Designing a minibinder against a bacterial SCP2 domain-containing protein

The site on this bacterial SCP2 domain-containing protein poses a problem of mixed chemistry. Aliphatic and aromatic side chains lie among charged groups and exposed backbone, so a binder has to cover greasy surface without burying polar atoms unpaired. The structures and binding effects described here are all computed, and none is measured.

Target sequence: MIAESKKAKPARDRNKPDVSGPQAARTCEELLRSMPYGFNPGAAGGLEAVYQFEVTGSESFTAHLQIAGGICTYHSGPAAKPDVIVKTPADVWLAVSKGEIDGQQAFMTGKYKVDGDISLLLRLKSIFSG

The starting binder, 73 residues long, meets the site mainly through two helices: MHQNFLYILAETIKKNLPKAFKILKKAEKGEEDTEDFTEEQRKNLLRLAKLFKKNYKKYFGGDDDDDEDMDED

Co-folded model of the target and the binder:
């Protein structure tokens, strides 16, 4: 009669609103490692590209996202042939993300830099739309 | 929070491209623009325009997006 499913009951009521408190602070490496989970292969449209990120300062690491075959994967270290490179101190990344400094102003004053095929950066919003 | 830096980066590049190309055009004529950009700001915008122009024809260039069956005769 009744299958032993132990999960159907949540659909009945949502009396449990958001009981979650503030989330743990994120680091640049955590944010970057999470990007494949937001990858949208339909929006990528067969794109093959390597996005490299060179982070310095309070976090110091290089990593790249490889997009090919409708899949995005995170890799530690520099790529052999990145298509586009973003160079930024970690503090700049995080401060811009939090709205503590203006991203336009950070670019104009050289607080971070980009190199390579910057048209790929224009695609970030659609490709990683979740 | 989403990837706010990368979204802001994308918007920043998009917003600055017209300014960057204007600076590039004036630089090609041997002129300086009359905007109140610092040397670093002008360098960053000029660099942005050059990077985009180098790769723009790959995605938005005139020879790439239409009846590209004909080459120059």
């Amino acid at each position: 009669m009744i299958a032993e499913s132990k999960k159907a009951k949540p659909a009945r009521d949502r009396n449990k609103p958001d009981v979650s408190g503030p989330q743990a602070a994120r680091t640049c490496e955590e944010l970057l490692r999470s990007m494949p989970y937001g990858f949208n292969p339909g929006a990528a449209g067969g794109l093959e590209a390597v996005y490299q990120f060179e982070v310095t300062g309070s976090e110091s690491f290089t990593a790249h996202l490889q997009i090919a075959g409708g899949i995005c994967t995170y890799h530690s270290g520099p790529a052999a042939k990145p298509d586009v490179i973003v160079k930024t101190p970690a503090d700049v990344w995080l401060a811009v993300s939090k709205g503590e400094i203006d991203g336009q102003q950070a670019f104009m004053t050289g607080k971070y830099k980009v190199d390579g095929d910057i048209s790929l950066l224009l695609r970030l919003k659609s490709i990683f739309s979740g | 929070m989403h990837q706010n830096f990368l979204y802001i980066l994308a918007e920043t590049i998009k917003k600055n491209l017209p300014k960057a190309f204007k600076i590039l055009k004036k630089a090609e004529k041997g002129e300086e623009d009359t905007e109140d950009f610092t040397e670093e700001q002008r360098k960053n915008l000029l660099r942005l325009a050059k990077l985009f122009k180098k790769n723009y024809k790959k995605y938005f260039g005139g020879d790439d997006d239409d009846d590209e069956d004909m080459d120059e005769d």

Each variant carries edits to the binder and is compared with the parent sequence, meaning the best design up to that point.

The first variant combines L9S, N16Q, L45I and R47K, and the modelled interaction gets much weaker. No reliable pose emerges. In the parent sequence, binder L9 lies against the target's V86, Y112, V114 and L121, a hydrophobic cluster that small, polar serine would fill poorly. That is a plausible cause, though the other edits also alter contacting residues.

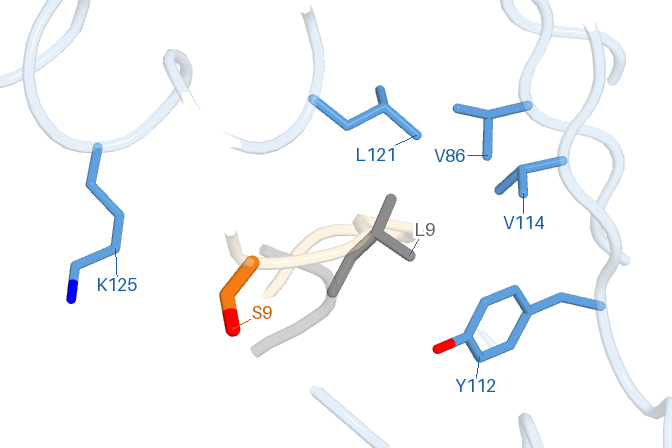
L9S overlaid on the earlier pose near target V86, Y112, V114 and L121, with the old side chain gray, the new one orange and target residues blue. Throughout, dashed lines are the polar contacts of just the one model drawn; the discussion ignores those that don't recur across predictions.

With E11R and E40L, the modelled interaction is essentially unchanged. Binder position 11 gives up its salt bridge to target K125, while leucine at 40 rests on target T109 as glutamate did. The salt bridge seems dispensable, unless a new contact between binder L17 and target L122 compensates. Neither edit is kept.

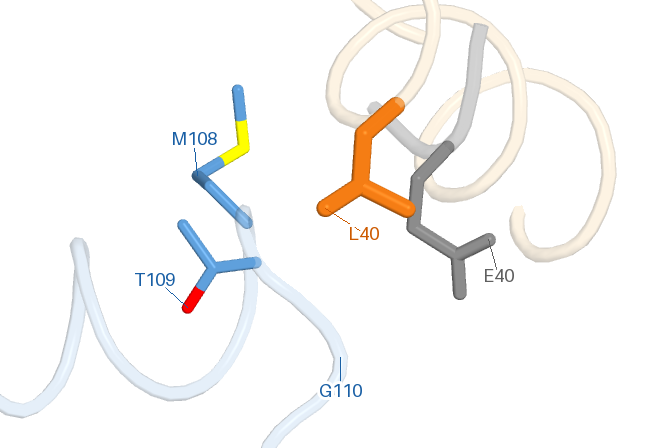
E40L beside target M108, T109 and G110.

L45Y and R47I together make the modelled interaction far weaker, with no dependable pose. Binder L45 had packed against target M108, and R47 had hydrogen-bonded to the backbone of target V114. Isoleucine cannot form that side-chain bond and tyrosine may be too bulky, but the two effects cannot be separated.

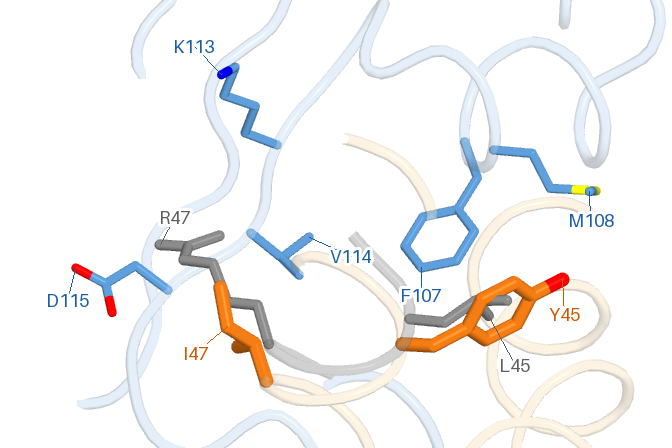
L45Y and R47I near target F107, M108, V114 and D115.

The next variant carries N16L and N44T, and the modelled interaction gets stronger. At binder position 16, asparagine hydrogen-bonded to target Q104 and touched F107; leucine lies across both and reaches M108. Threonine at 44 exchanges a hydrogen bond to the target's M108 backbone for packing on F107. Better nonpolar cover of this patch probably outweighs the lost bonds. This variant becomes the parent sequence.

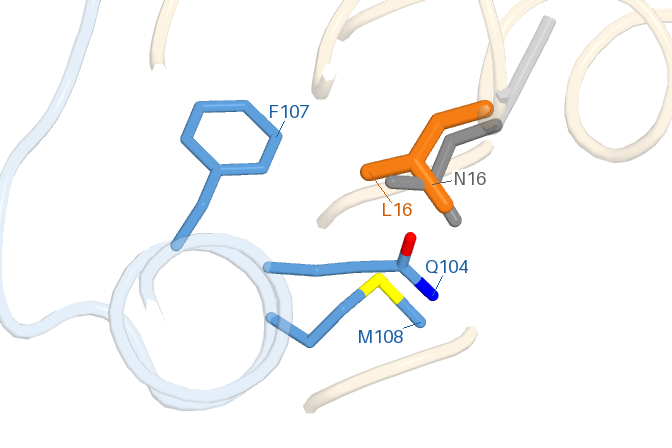
N16L with target Q104, F107 and M108.

F5M with K19N weakens the modelled interaction. Binder F5 spans the target's V86, T88, W93, V96 and Y112, whereas methionine reaches only L31 and W93. Binder K19 merely grazed target Q104, so losing the broad, flat ring is the likelier explanation.

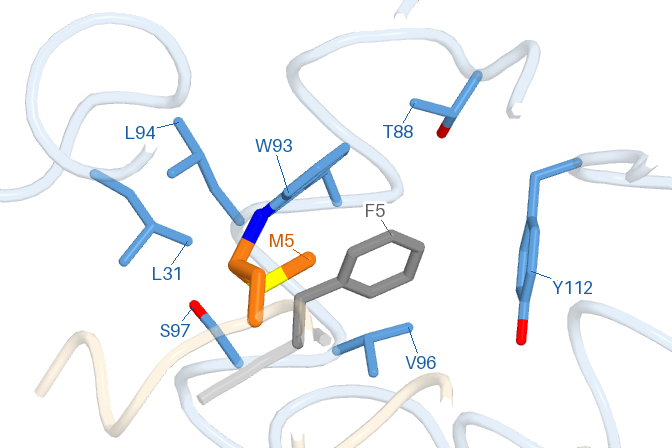
F5M among target L31, T88, W93, V96 and Y112.

Under F5Q and K19W, the modelled interaction becomes much weaker and the binder has no trustworthy placement. Glutamine would put a polar amide into the largely hydrophobic pocket that F5 occupied, which probably costs packing. A contribution from the tryptophan cannot be excluded.

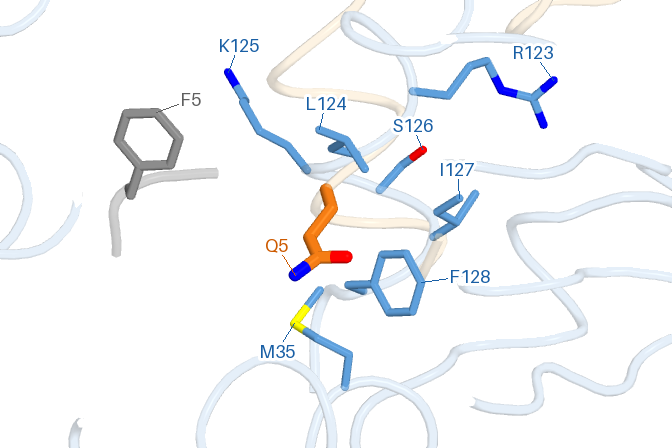
F5Q overlaid on the earlier pose, with target M35, L124, K125 and F128 drawn.

M1Q, T44N, N55H and D64V yield a stronger modelled interaction. Restoring asparagine at binder position 44 recovers the hydrogen bond to the target's M108 backbone. Histidine at 55 keeps the bond to the target's G116 backbone and the contact with D117, and adds packing on G116. Binder Q1 only brushes target S97, and V64 has no steady contact. Elsewhere, binder Q3 gains a backbone hydrogen bond to S97 as F5 loses its own, along with its contacts on target V86 and T88. No single edit can take the credit, and all four enter the parent sequence.

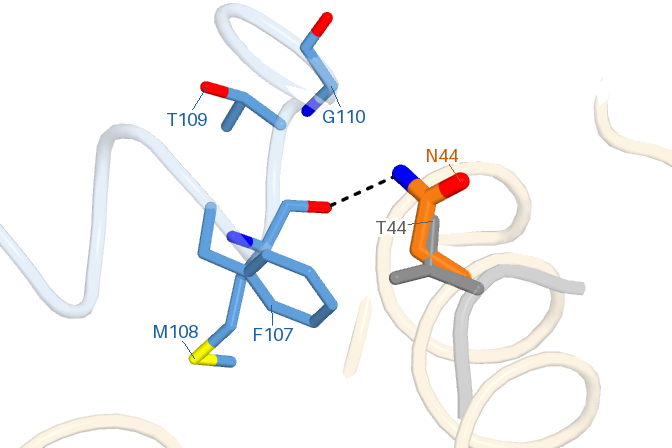
T44N beside target F107, M108, T109 and G110.

H2P and D63E leave the modelled interaction about where it was. Binder H2 touched target K98; proline instead settles against the target's A25, R26, T27, L31 and L94, with backbone hydrogen bonds to W93 and S97. Binder Q3 loses its backbone pairing with S97, and position 63 stays off the interface. The extra contacts bring no net gain, so the parent sequence stands.

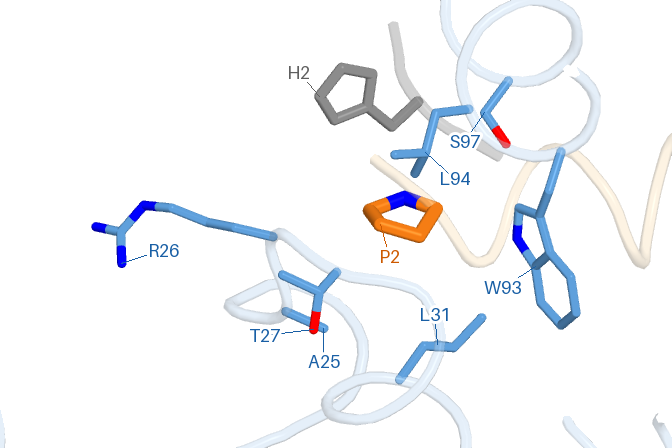
H2P near target A25, R26, T27, L31, W93 and S97, with the old binder overlaid on the new pose.

When K14P is paired with E40F, the modelled interaction weakens sharply. Binder P14 packs on target L122, which lysine hardly reached, and F40 adds target G110 to the existing T109 contact. However, binder L9 loses target L121 and T12 loses F107. Proline lacks the backbone NH that a helix needs, so it may distort the first helix.

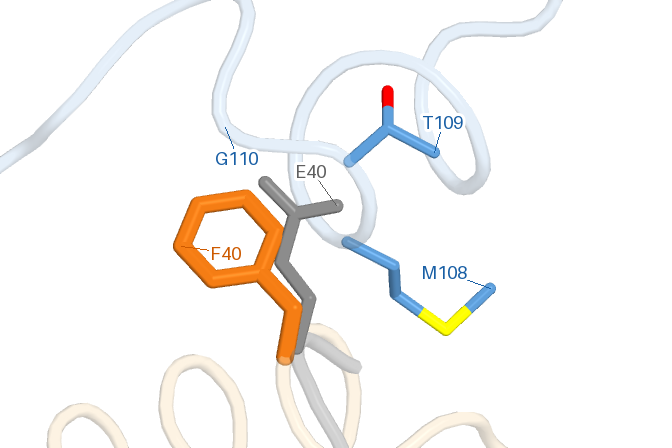
E40F next to target M108, T109 and G110.

N4S with H55A makes no real difference to the modelled interaction. Binder position 4 is marginal with either side chain. Alanine at 55 still touches target D117 but loses the hydrogen bond and packing at G116, while binder F5 regains contacts with target V86 and S97. Histidine appears nonessential, but the edits are not adopted.

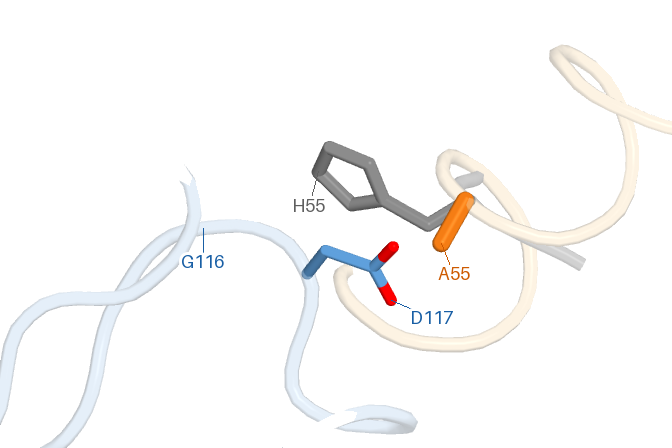
H55A beside target G116 and D117.

F5Y and L51S produce a far weaker modelled interaction. Tyrosine at binder position 5 keeps the target's W93 and V96 but loses Y112. Serine at 51 trades packing on target I118 for a hydrogen bond to the G116 backbone. Each edit brings a hydroxyl to a nonpolar contact, and either could be responsible.

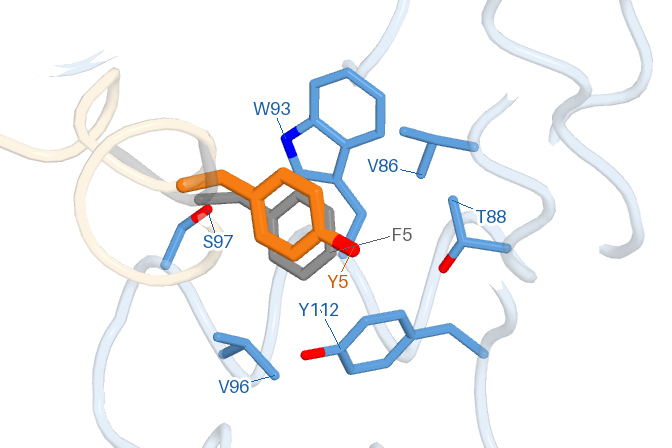
F5Y among target V86, T88, W93, V96 and Y112.

The variant with L9V, A10P, E11R and I13M also has a much weaker modelled interaction. Binder V9 loses steady contact with the target, and R11 loses the salt bridge to target K125. Binder P10 packs on target L122, while M13 keeps L122 but swaps L121 for Q104. Since E11R was tolerated earlier, another proline inside the first helix is a stronger suspect, though it is not isolated.

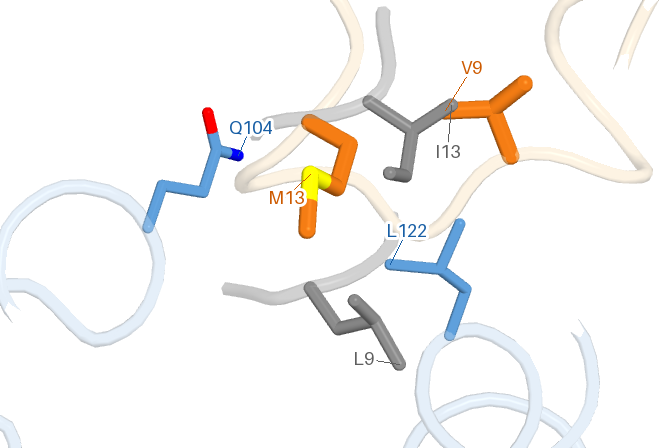
L9V and I13M with target Q104 and L122, the old binder overlaid on the new pose.

With L9V and T12V, the modelled interaction holds roughly steady. Binder V9 retains target Y112 but no longer reaches V86 or L121. Valine at 12, shaped like threonine, keeps the target's Q104 and F107 and adds G103. A smaller hydrophobe can thus serve at position 9, suggesting that L9V alone does not explain the previous result. The parent sequence is retained.

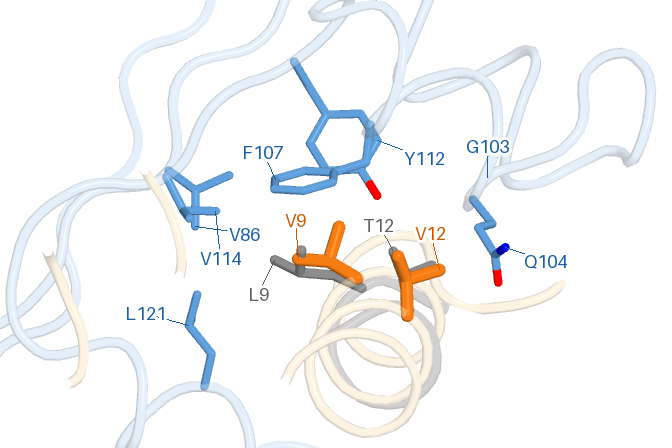
T12V and L9V near target V86, G103, Q104, F107, Y112 and L121.

L16F, L51F, F52M and Y59Q greatly weaken the modelled interaction. Binder F16 loses target F107, F51 only skims I118, and M52 keeps I118 but loses S119. Glutamine at 59 gives up tyrosine's hydrogen bond to target D117. The new rings make fewer firm contacts than the leucines they replace, so shape probably matters as well as hydrophobicity.

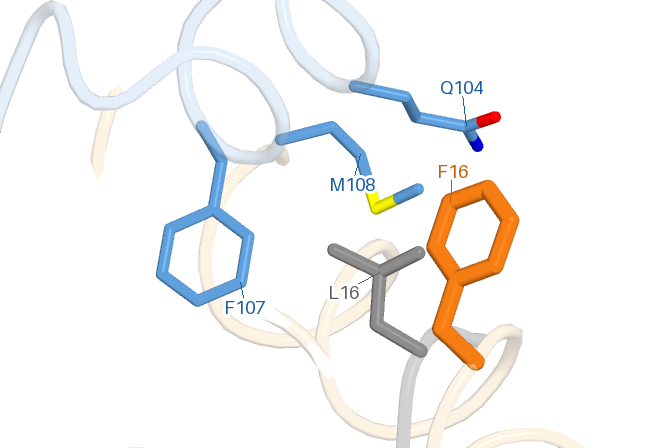
L16F with target Q104, F107 and M108.

For I13R and L48Q, the modelled interaction is far weaker. Binder R13 keeps target L121 but shifts from L122 to F107. Binder Q48 still lies on the target's F107 and I118 and adds a hydrogen bond to the V114 backbone. Contacts persist, but burying charged and polar groups against this greasy surface probably costs more than the bond returns.

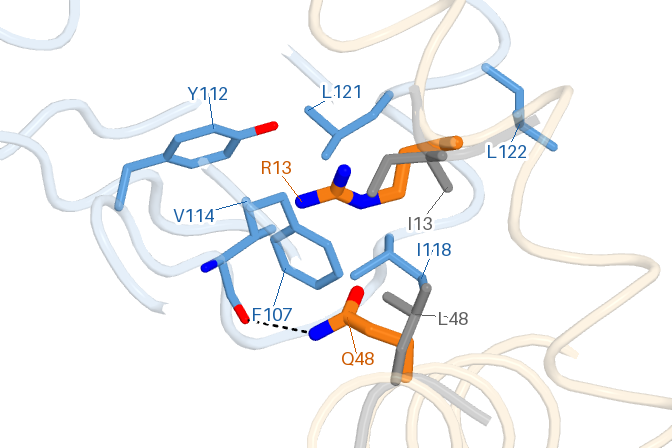
I13R and L48Q among target F107, V114, I118, L121 and L122.

Combining Q3S, I8N, E11Y and L17F makes the modelled interaction much weaker, and no credible pose remains. In the parent sequence, binder Q3 bonds to target S97, I8 covers V96, E11 pairs with K125, and L17 grazes I118 and L122. Asparagine would cover V96 poorly, but without a pose the cause stays open.

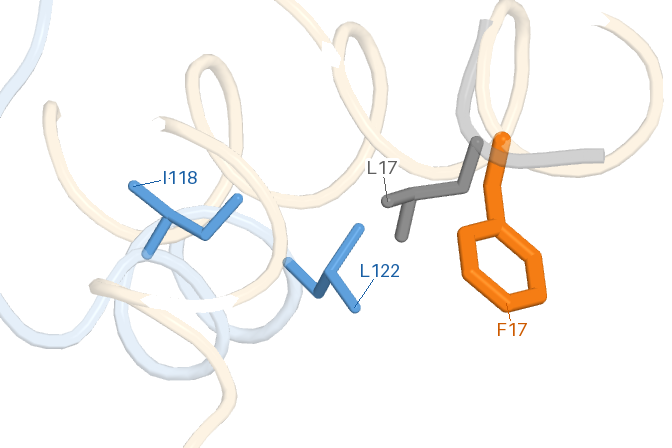
L17F overlaid on the earlier pose, near target I118 and L122.

A10L, E40R, L45V and L48K leave the modelled interaction far weaker, again without a reliable pose. Lysine would bring a charge to where binder L48 meets the target's F107 and I118. Valine may cover target M108 less well than L45, and leucine could crowd the space around A10. These explanations remain untested individually.

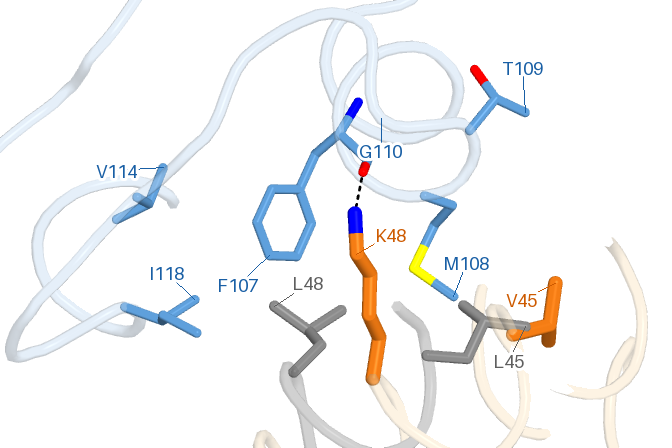
L48K and L45V near target F107, M108, V114 and I118.

With E40N and N44F, the modelled interaction gets weaker. Binder N40 loses target T109. Phenylalanine at 44 packs on the target's F107 and M108 but cannot make asparagine's hydrogen bond, and binder F37 loses M108. Threonine also lacked that bond in an improved variant, so crowding by the ring or the loss at position 40 may matter more.

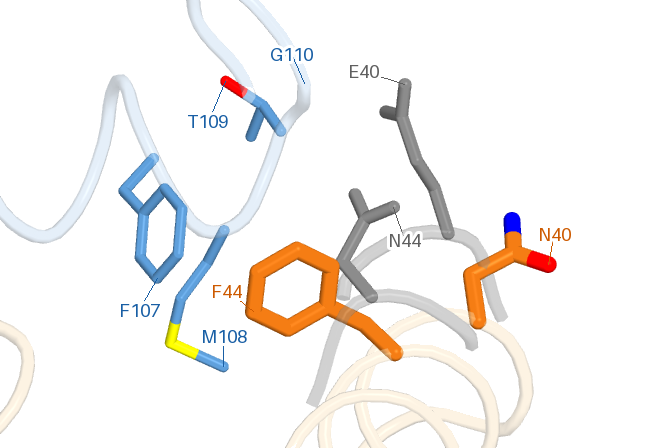
N44F and E40N beside target F107, M108, T109 and G110.

The best design overall carries M1Q, N16L, N55H and D64V. Its modelled interaction is much stronger than that of the starting binder, and its interface is predicted with confidence.

Final sequence: QHQNFLYILAETIKKLLPKAFKILKKAEKGEEDTEDFTEEQRKNLLRLAKLFKKHYKKYFGGDVDDDEDMDED

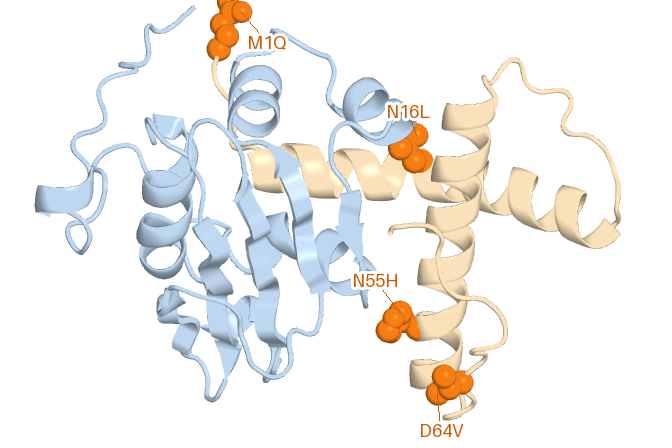
The final complex, with the target pale blue, the binder pale orange and side chains that differ from the start shown as orange spheres.

For this target, the predictions favor well-fitted nonpolar side chains on two intact helices, although edits made in groups leave individual roles uncertain. On the binder's first helix, they favor phenylalanine at 5 against target W93, V96 and Y112, leucine or valine at 9, isoleucine at 13 against L121 and L122, and leucine at 16 across Q104, F107 and M108. On the second, they favor leucines at 45, 48 and 51 and phenylalanine at 52, covering the target's F107, M108 and I118.

Hydrogen bonds fit at the margins, from binder N44 to the target's M108 backbone, H55 to the G116 backbone and Y59 to D117, though the first two, like binder E11's salt bridge, appear optional. The predictions argue against proline within the first helix, polar or charged groups in the hydrophobic core, and aromatic rings in place of the interface leucines.